# An antibody Fv against the thioesterase THEM4

The binder covered a patch of acyl-coenzyme A thioesterase THEM4 made up of a proline-containing loop and its flanking strands, the end of a helix, and a neighboring strand. The surface mixed exposed leucines with charged side chains.

Target sequence: MCFCCGPRNPVGLKLTFETLPDGRMRTYWTPRPEHQGFKEIVHGGLVATLMDEVMIRLLHALGIRAVTAELSTRFLRPLRTGKRYRFESRLLEDKGRVVTAEAEGFDEESGERVARGSAKCVRVRGPSAS

Starting Fv: VH: EVQLQESGPSLVKPSQTLSLTCSVTGDSTSSAFWSWIRKFPGNKLEYMGYIEDNGETLYHPSLKSRISITRDTSKNQHYLQLSSVTTEDTATYYCANIIKGYWGEGTLVTVSA VL: DIVLTQSPATLSVTPGDSVSLSCRASQSVIVILHWYQQKSHESPRLLIKYARILESGIPSRFSGSGSGTDFTLSINSVETEDFGMYFCQQLKDAIHTFGGGTKLEIK

A model of the two together, with the target as the first chain:
Amino acid sequence: MCFCCGPRNPVGLKLTFETLPDGRMRTYWTPRPEHQGFKEIVHGGLVATLMDEVMIRLLHALGIRAVTAELSTRFLRPLRTGKRYRFESRLLEDKGRVVTAEAEGFDEESGERVARGSAKCVRVRGPSAS
Amino acid sequence: EVQLQESGPSLVKPSQTLSLTCSVTGDSTSSAFWSWIRKFPGNKLEYMGYIEDNGETLYHPSLKSRISITRDTSKNQHYLQLSSVTTEDTATYYCANIIKGYWGEGTLVTVSA
Amino acid sequence: DIVLTQSPATLSVTPGDSVSLSCRASQSVIVILHWYQQKSHESPRLLIKYARILESGIPSRFSGSGSGTDFTLSINSVETEDFGMYFCQQLKDAIHTFGGGTKLEIK
């Protein structure tokens, strides 16, 4: 029932994620009209949600169990509902307890960068399924 | 079960273009990245590059002027072309999906006058 | 280019021994490093991805550890089918590189 990726969440984004050959994570998102904050402009909080999710999913795919302690998002261009966007993340540093990653969002059609960000994440103990 | 199979000539003359085909059979639903890797005599492995299902490629910079990786999604095939070969290009060539860990059986290509 | 140096070049052991294979990177690859096994006349087989994640279908006697520049593949109680070549590969840089390999052979 995850909001970003859960297939059974009726209000969820239904994101799917793929690992790139260089260890980056990628997802695609086409915002629906209900995701707007202003007329036809995507809510900034949802853009930040995409940034956080693509970075956390990266860490999990790399075998790093962590939670976001700090998220920074810089909005470079407004995102429009109905347009297709690509979000990618990469690992910056793994200092053991603290792990940092960065992400970027792009307009898939034009290639223009629309957002950039980073996260400071803290490793959590034990397997999630314990 | 996914299977990858390389095919093409086993002997190529210097200055010619090496052309290989990778045929993919079985369940390939999850991966968009198809790589070529070669193994030189002496067991040295070199990552040559990949092609994504959307047609985007990434090539090893040392090969960039000579390499082309293409695909035909209707035939479930990916192709390697390496131009202007020399004897230093003699190797076993593999197609692979390194994210999923799928490798072909490999095909030895000898470049010899 | 990120150079991966594997040691030892050859490791001779008796079945039942436990061993560790080293891979050292010329600069940090964080955890973006894979381990492969290649037996004679076979294609490489992925064992460990991202330094520590055991690939599905690989026996639990294999494990990986390390981060940054120093990585280890461990085999607990070597079995006869484990003899062959072992390679590490980094994917942190766009130019993926492989180590020179370690040959695991029967003493």
């Amino acid at each position: 029932m995850c909001f970003c990726c859960g297939p059974r969440n009726p209000v969820g984004l239904k994101l799917t994620f793929e690992t790139l050959p260089d260890g980056r994570m990628r997802t695609y998102w086409t915002p629906r009209p209900e995701h707007q904050g202003f007329k036809e402009i995507v809510h900034g909080g949802l853009v930040a949600t995409l940034m956080d999710e693509v970075m956390i999913r990266l860490l999990h795919a790399l075998g790093i169990r962590a939670v976001t302690a700090e998220l920074s998002t810089r909005f470079l261009r407004p995102l429009r509902t109905g347009k297709r966007y690509r979000f990618e993340s990469r690992l910056l540093e793994d200092k053991g307890r603290v792990v940092t990653a960065e992400a970027e969002g792009f307009d898939e059609e034009s290639g223009e960068r629309v957002a950039r960000g980073s996260a400071k994440c803290v490793r959590v103990r034990g397997p999630s399924a314990s | 079960e996914v299977q990858l199979q390389e095919s093409g000539p086993s002997l190529v003359k210097p200055s010619q273009t090496l052309s290989l085909t990778c045929s993919v059979t079985g369940d390939s639903t999850s991966s968009a990245f198809w790589s070529w890797i070669r193994k030189f005599p002496g067991n040295k492995l070199e990552y040559m590059g990949y092609i994504e299902d959307n047609g985007e490629t990434l090539y090893h910079p040392s090969l960039k002027s000579r390499i082309s990786i293409t695909r035909d999604t209707s035939k479930n095939q990916h192709y390697l072309q390496l131009s202007s070969v020399t004897t230093e290009d003699t190797a076993t060539y593999y197609c692979a999906n390194i994210i999923k860990g799928y490798w072909g059986e490999g095909t030895l290509v000898t470049v010899s006058a | 280019d990120i150079v991966l140096t594997q040691s030892p070049a050859t490791l001779s052991v008796t079945p039942g021994d436990s061993v560790s294979l080293s891979c050292r990177a010329s600069q940090s690859v964080i955890v973006i490093l894979h381990w492969y096994q290649q037996k004679s006349h076979e294609s490489p087989r992925l064992l460990i991805k991202y330094a520590r994640i055991l690939e599905s279908g690989i026996p639990s006697r294999f494990s990986g550890s390390g981060s940054g520049t120093d990585f280890t593949l461990s085999i607990n109680s070597v079995e006869t089918e484990d003899f062959g070549m072992y390679f590490c590969q980094q994917l942190k840089d766009a130019i993926h590189t492989f180590g020179g390999g370690t040959k695991l052979e029967i003493k």

Residues are numbered sequentially along each chain, not by an antibody scheme. Structures and binding outcomes alike were predicted from models, not measured.

At the start, heavy F33, Y50 and I99 and light L91 and H96 gathered around target P21. Light I30 lay along the target's L91–D94 strand, light Y50 and I53 met target L62, and heavy E52 formed a salt bridge with target R26. Each round mutated the best design so far, called the reference, and was compared with it.

## 1. Light V31W

Light V31W was predicted to bind far more weakly and was dropped. The valine, in CDR-L1, had only grazed target L62, I64, L91 and D94. The variant could not be placed reliably, so its contacts were unknown, but the bulky indole may not have fitted between the target's helix and strand.

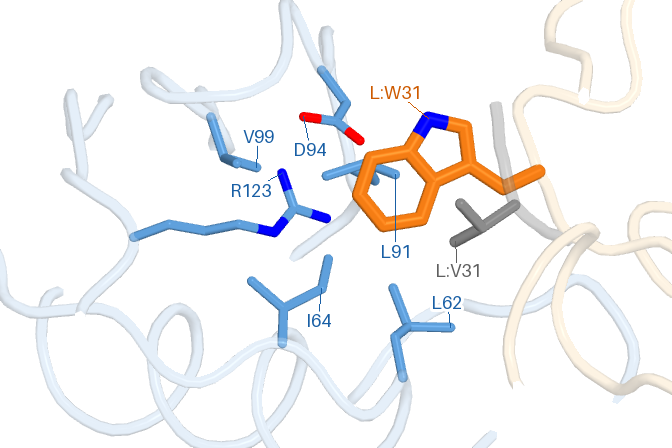
Light V31W near target L62, I64, L91 and D94, with the old side chain gray, the new one orange and target residues blue. Here and below, any dashes link polar atoms that lie close in one sampled model; a bond that most other predictions lack is treated as absent in the text.

## 2. Heavy G101D and light L91V/H96I

Heavy G101D with light L91V/H96I came out behind in the prediction, and the reference stood. In CDR-L3, light L91 had rested against target P21 and D22, while light H96 touched P21 and hydrogen-bonded to its backbone. Heavy G101, in CDR-H3, had no consistent target contact.

The variant's position was uncertain. Isoleucine's side chain cannot make histidine's hydrogen bond, a plausible cost, but the loss could not be assigned to any one mutation.

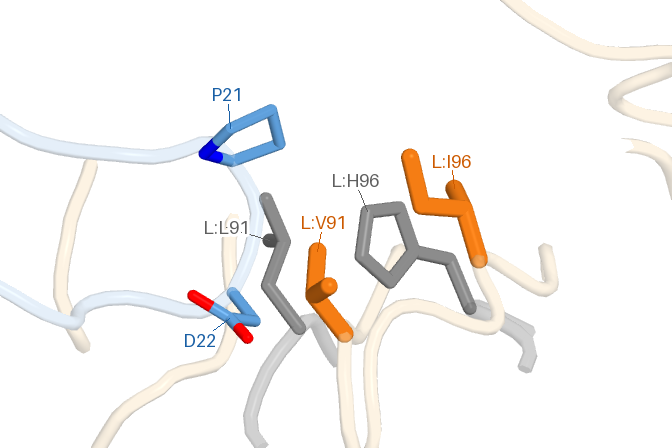
Light L91V/H96I beside target P21 and D22.

## 3. Light K92Y

Light K92Y was predicted to weaken binding and was not kept. The CDR-L3 lysine had brushed target D22 and L91, and no dependable arrangement emerged for tyrosine. Removing a positive charge near the acidic D22 may have mattered, though such faint contact was thin evidence.

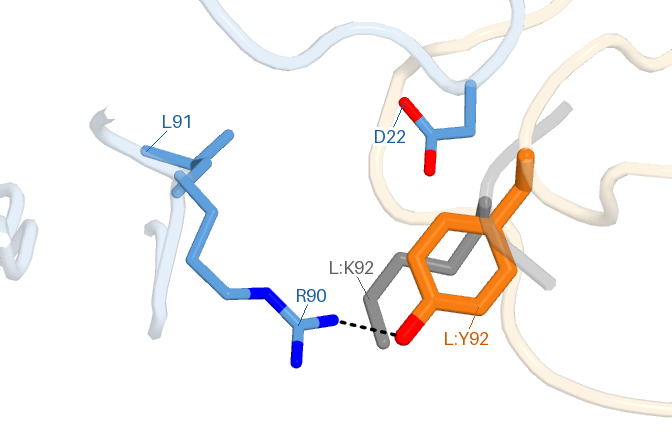
Light K92Y with target D22, R90 and L91.

## 4. Light V31A

The light V31A variant was expected to be a much weaker binder and was discarded. Alanine lacked the branches with which valine had skimmed target L62, I64, L91 and D94, and the model did not settle on a binding position. Since a larger and a smaller residue both fared badly, the site seemed to need something near valine's size.

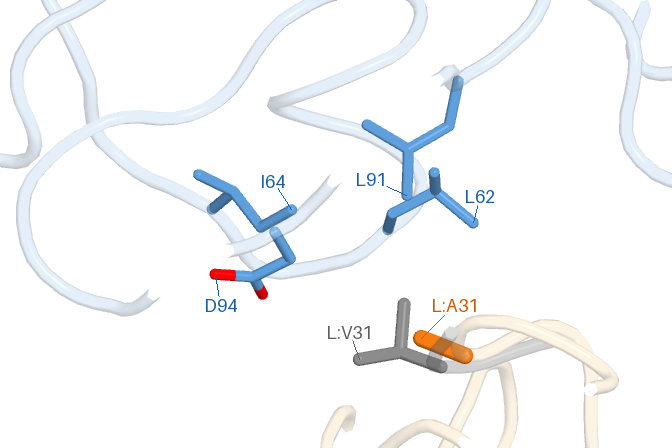
Light V31A among target L62, I64, L91 and D94.

## 5. Light I32F

Light I32F was predicted to bind far more tightly and became the reference. This CDR-L1 isoleucine had scarcely reached target D22 and G23, whereas phenylalanine sat against G23, L62 and L91. The ring probably helped by covering nonpolar surface where the target's loop, helix and strand met. The gain came despite light I30 losing its packing against target D94, and light L91 and H96 losing theirs against target P21.

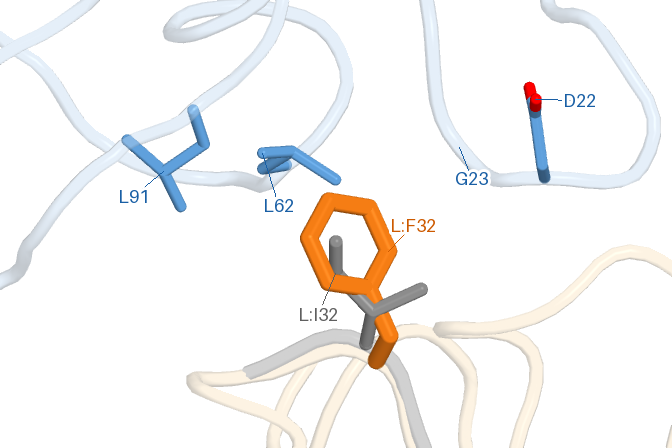
Light I32F with target D22, G23, L62 and L91.

## 6. Light I30L

Light I30L left predicted binding about the same and was not adopted. Both side chains, in CDR-L1, leaned on target L91. They share size and hydrophobicity, and the contact apparently tolerated either branching pattern.

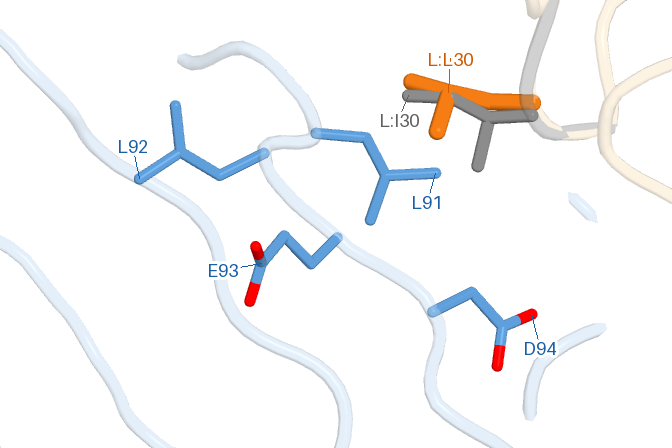
Light I30L alongside target L91, L92, E93 and D94.

## 7. Light H96R

With light H96R, the design came out far behind in the prediction, so histidine stayed. Arginine still hydrogen-bonded to the backbone of target P21, leaving the drop unexplained by the contacts. Its length or charge may have been hard to accommodate.

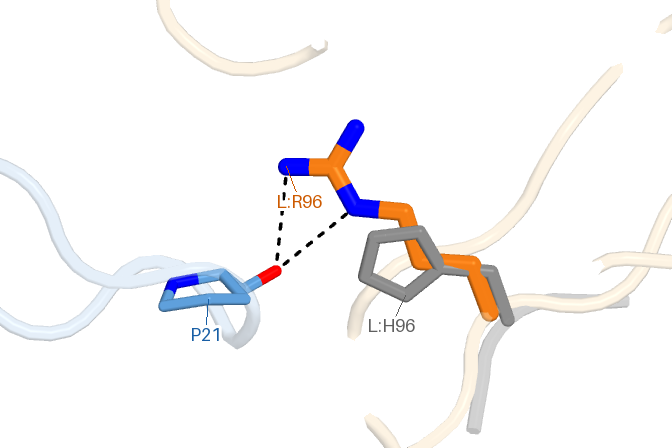
Light H96R next to target P21.

## 8. Heavy A32G

Heavy A32G was predicted to strengthen binding and was carried forward. Alanine and glycine at this CDR-H1 position each made only glancing contact with target E18, so the contacts offered no explanation. Glycine's backbone freedom might have let the loop settle better around neighboring heavy F33.

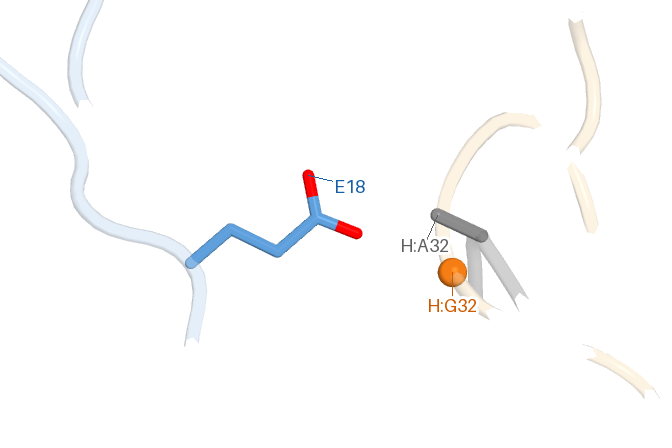
Heavy A32G near target E18.

## 9. Heavy F33L

Heavy F33L was expected to give a far weaker binder and was set aside. The CDR-H1 phenylalanine had lain across target E18, L20 and P21, and the leucine variant could not be positioned with confidence. Hydrophobicity alone seemed insufficient, perhaps because a broad, flat ring covered this stretch better than a branched chain.

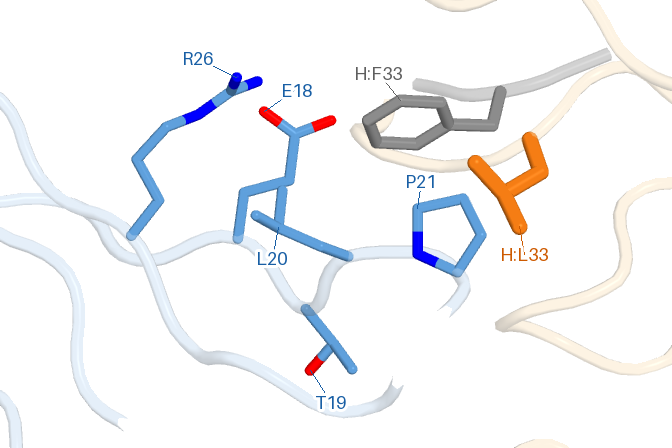
Heavy F33L, laid onto the earlier design's pose, with target E18, T19, L20, P21 and R26.

## 10. Heavy Y50R

The prediction put heavy Y50R far behind, leaving the reference unchanged. The CDR-H2 tyrosine had pressed against target P21, while the arginine variant yielded no trustworthy placement. Aromatic rings pair well with proline, and a flexible, charged side chain was probably a poor substitute.

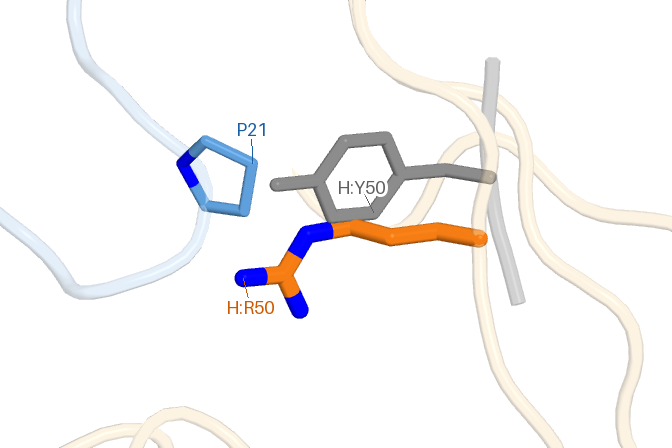
Heavy Y50R beside target P21.

## 11. Light I30V/V31I/I53F

Light I30V/V31I/I53F was predicted to bind more weakly and was not retained. At light 30, the shorter valine kept only a marginal contact with target L91. At light 31, where valine by now packed against target L62, isoleucine held that contact and added target L91. At light 53, in CDR-L2, phenylalanine stayed on target G63 but lost L62.

The reduced packing may have outweighed the new contact, although none of these mutations was tested alone.

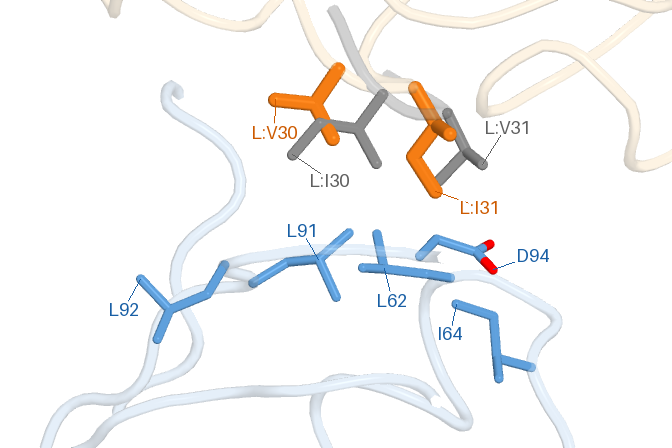
Light I30V/V31I with target L62, I64, L91, L92 and D94.

## 12. Light I30L

Light I30L, now on the reference carrying heavy A32G, came out roughly level in the prediction and was again left out. Leucine met target L91 as isoleucine had, consistent with round 6.

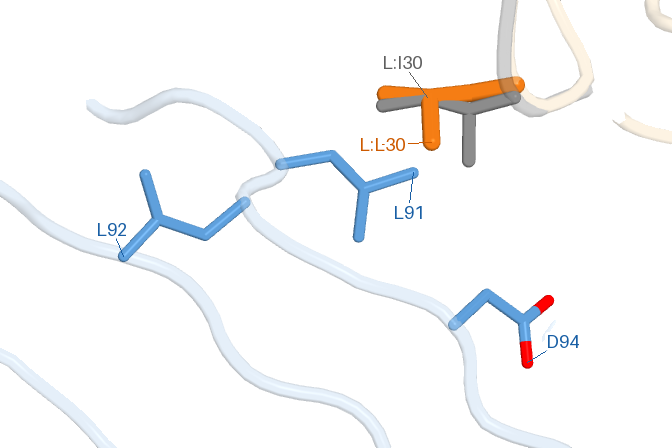
Light I30L near target L91, L92 and D94.

## 13. Heavy D53S and light I30L/F32L

Heavy D53S with light I30L/F32L was expected to be a stronger binder and became the reference. Neither residue at heavy 53, in CDR-H2, contacted the target steadily. Light L30 preserved the contact with target L91, while light L32 kept target L62 but gave up the ring's contacts with G23 and L91.

These contacts did not account for the gain. Removing a negative charge might have eased longer-range repulsion from the target's acidic residues, or leucine might have fitted light 32 with less strain. Light I30L alone had been neutral, but the other two mutations were never separated.

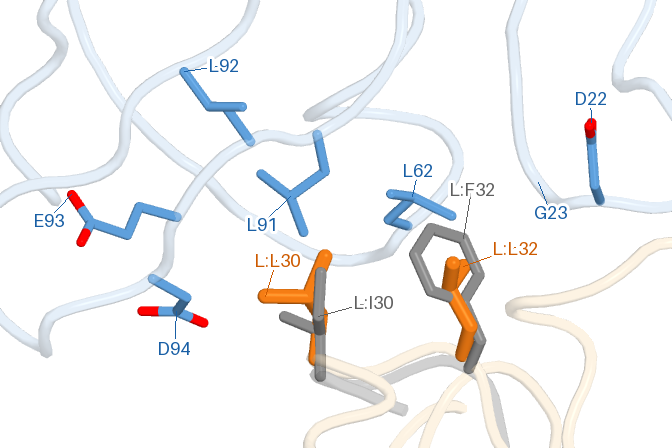
Light I30L/F32L with target D22, G23, L62 and L91 through D94.

## 14. Light I53V

Predicted binding was essentially unchanged by light I53V, and the reference was kept. Isoleucine had rested on target G63, whereas valine only skimmed L62 and G63. Light Y50 gained a contact with target A61, which may have compensated.

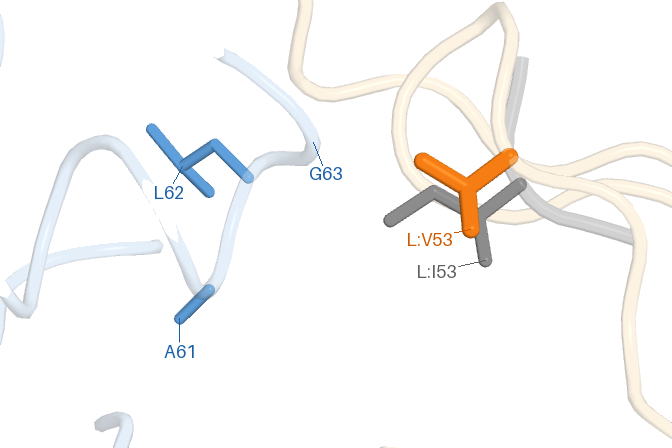
Light I53V beside target A61, L62 and G63.

## The final design

The best design came from round 13 and carried heavy A32G/D53S and light I30L/I32L relative to the start. It was predicted to bind far more tightly than the starting Fv, and its interface was modeled with confidence.

Final Fv: VH: EVQLQESGPSLVKPSQTLSLTCSVTGDSTSSGFWSWIRKFPGNKLEYMGYIESNGETLYHPSLKSRISITRDTSKNQHYLQLSSVTTEDTATYYCANIIKGYWGEGTLVTVSA VL: DIVLTQSPATLSVTPGDSVSLSCRASQSVLVLLHWYQQKSHESPRLLIKYARILESGIPSRFSGSGSGTDFTLSINSVETEDFGMYFCQQLKDAIHTFGGGTKLEIK

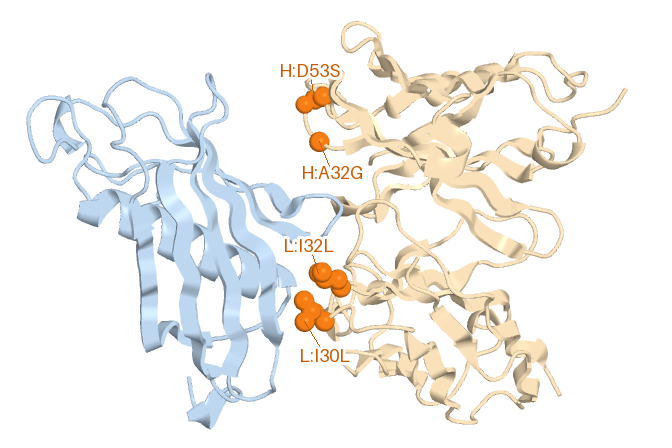
The whole final complex, with the target pale blue, the binder pale orange and side chains that differ from the start as orange spheres.

## What the target wanted from a binder

Around target P21, the predictions favored aromatic rings at heavy 33 and 50, and histidine at light 96 for the backbone hydrogen bond. Heavy I99 on target T19–P21 and the salt bridge from heavy E52 to target R26 persisted but were never tested.

Over target L62 and L91, they favored hydrophobic CDR-L1 side chains: isoleucine or leucine at light 30, valine at light 31, and phenylalanine or, alongside the other round 13 mutations, leucine at light 32. Light 53 accepted isoleucine or valine. At the rim, glycine was preferred to alanine at heavy 32, while serine at heavy 53 was supported only in combination.

The predictions disfavored arginine at heavy 50 or light 96, leucine at heavy 33, tyrosine at light 92, and a much larger or smaller residue at light 31, even though that position's starting contacts had looked slight.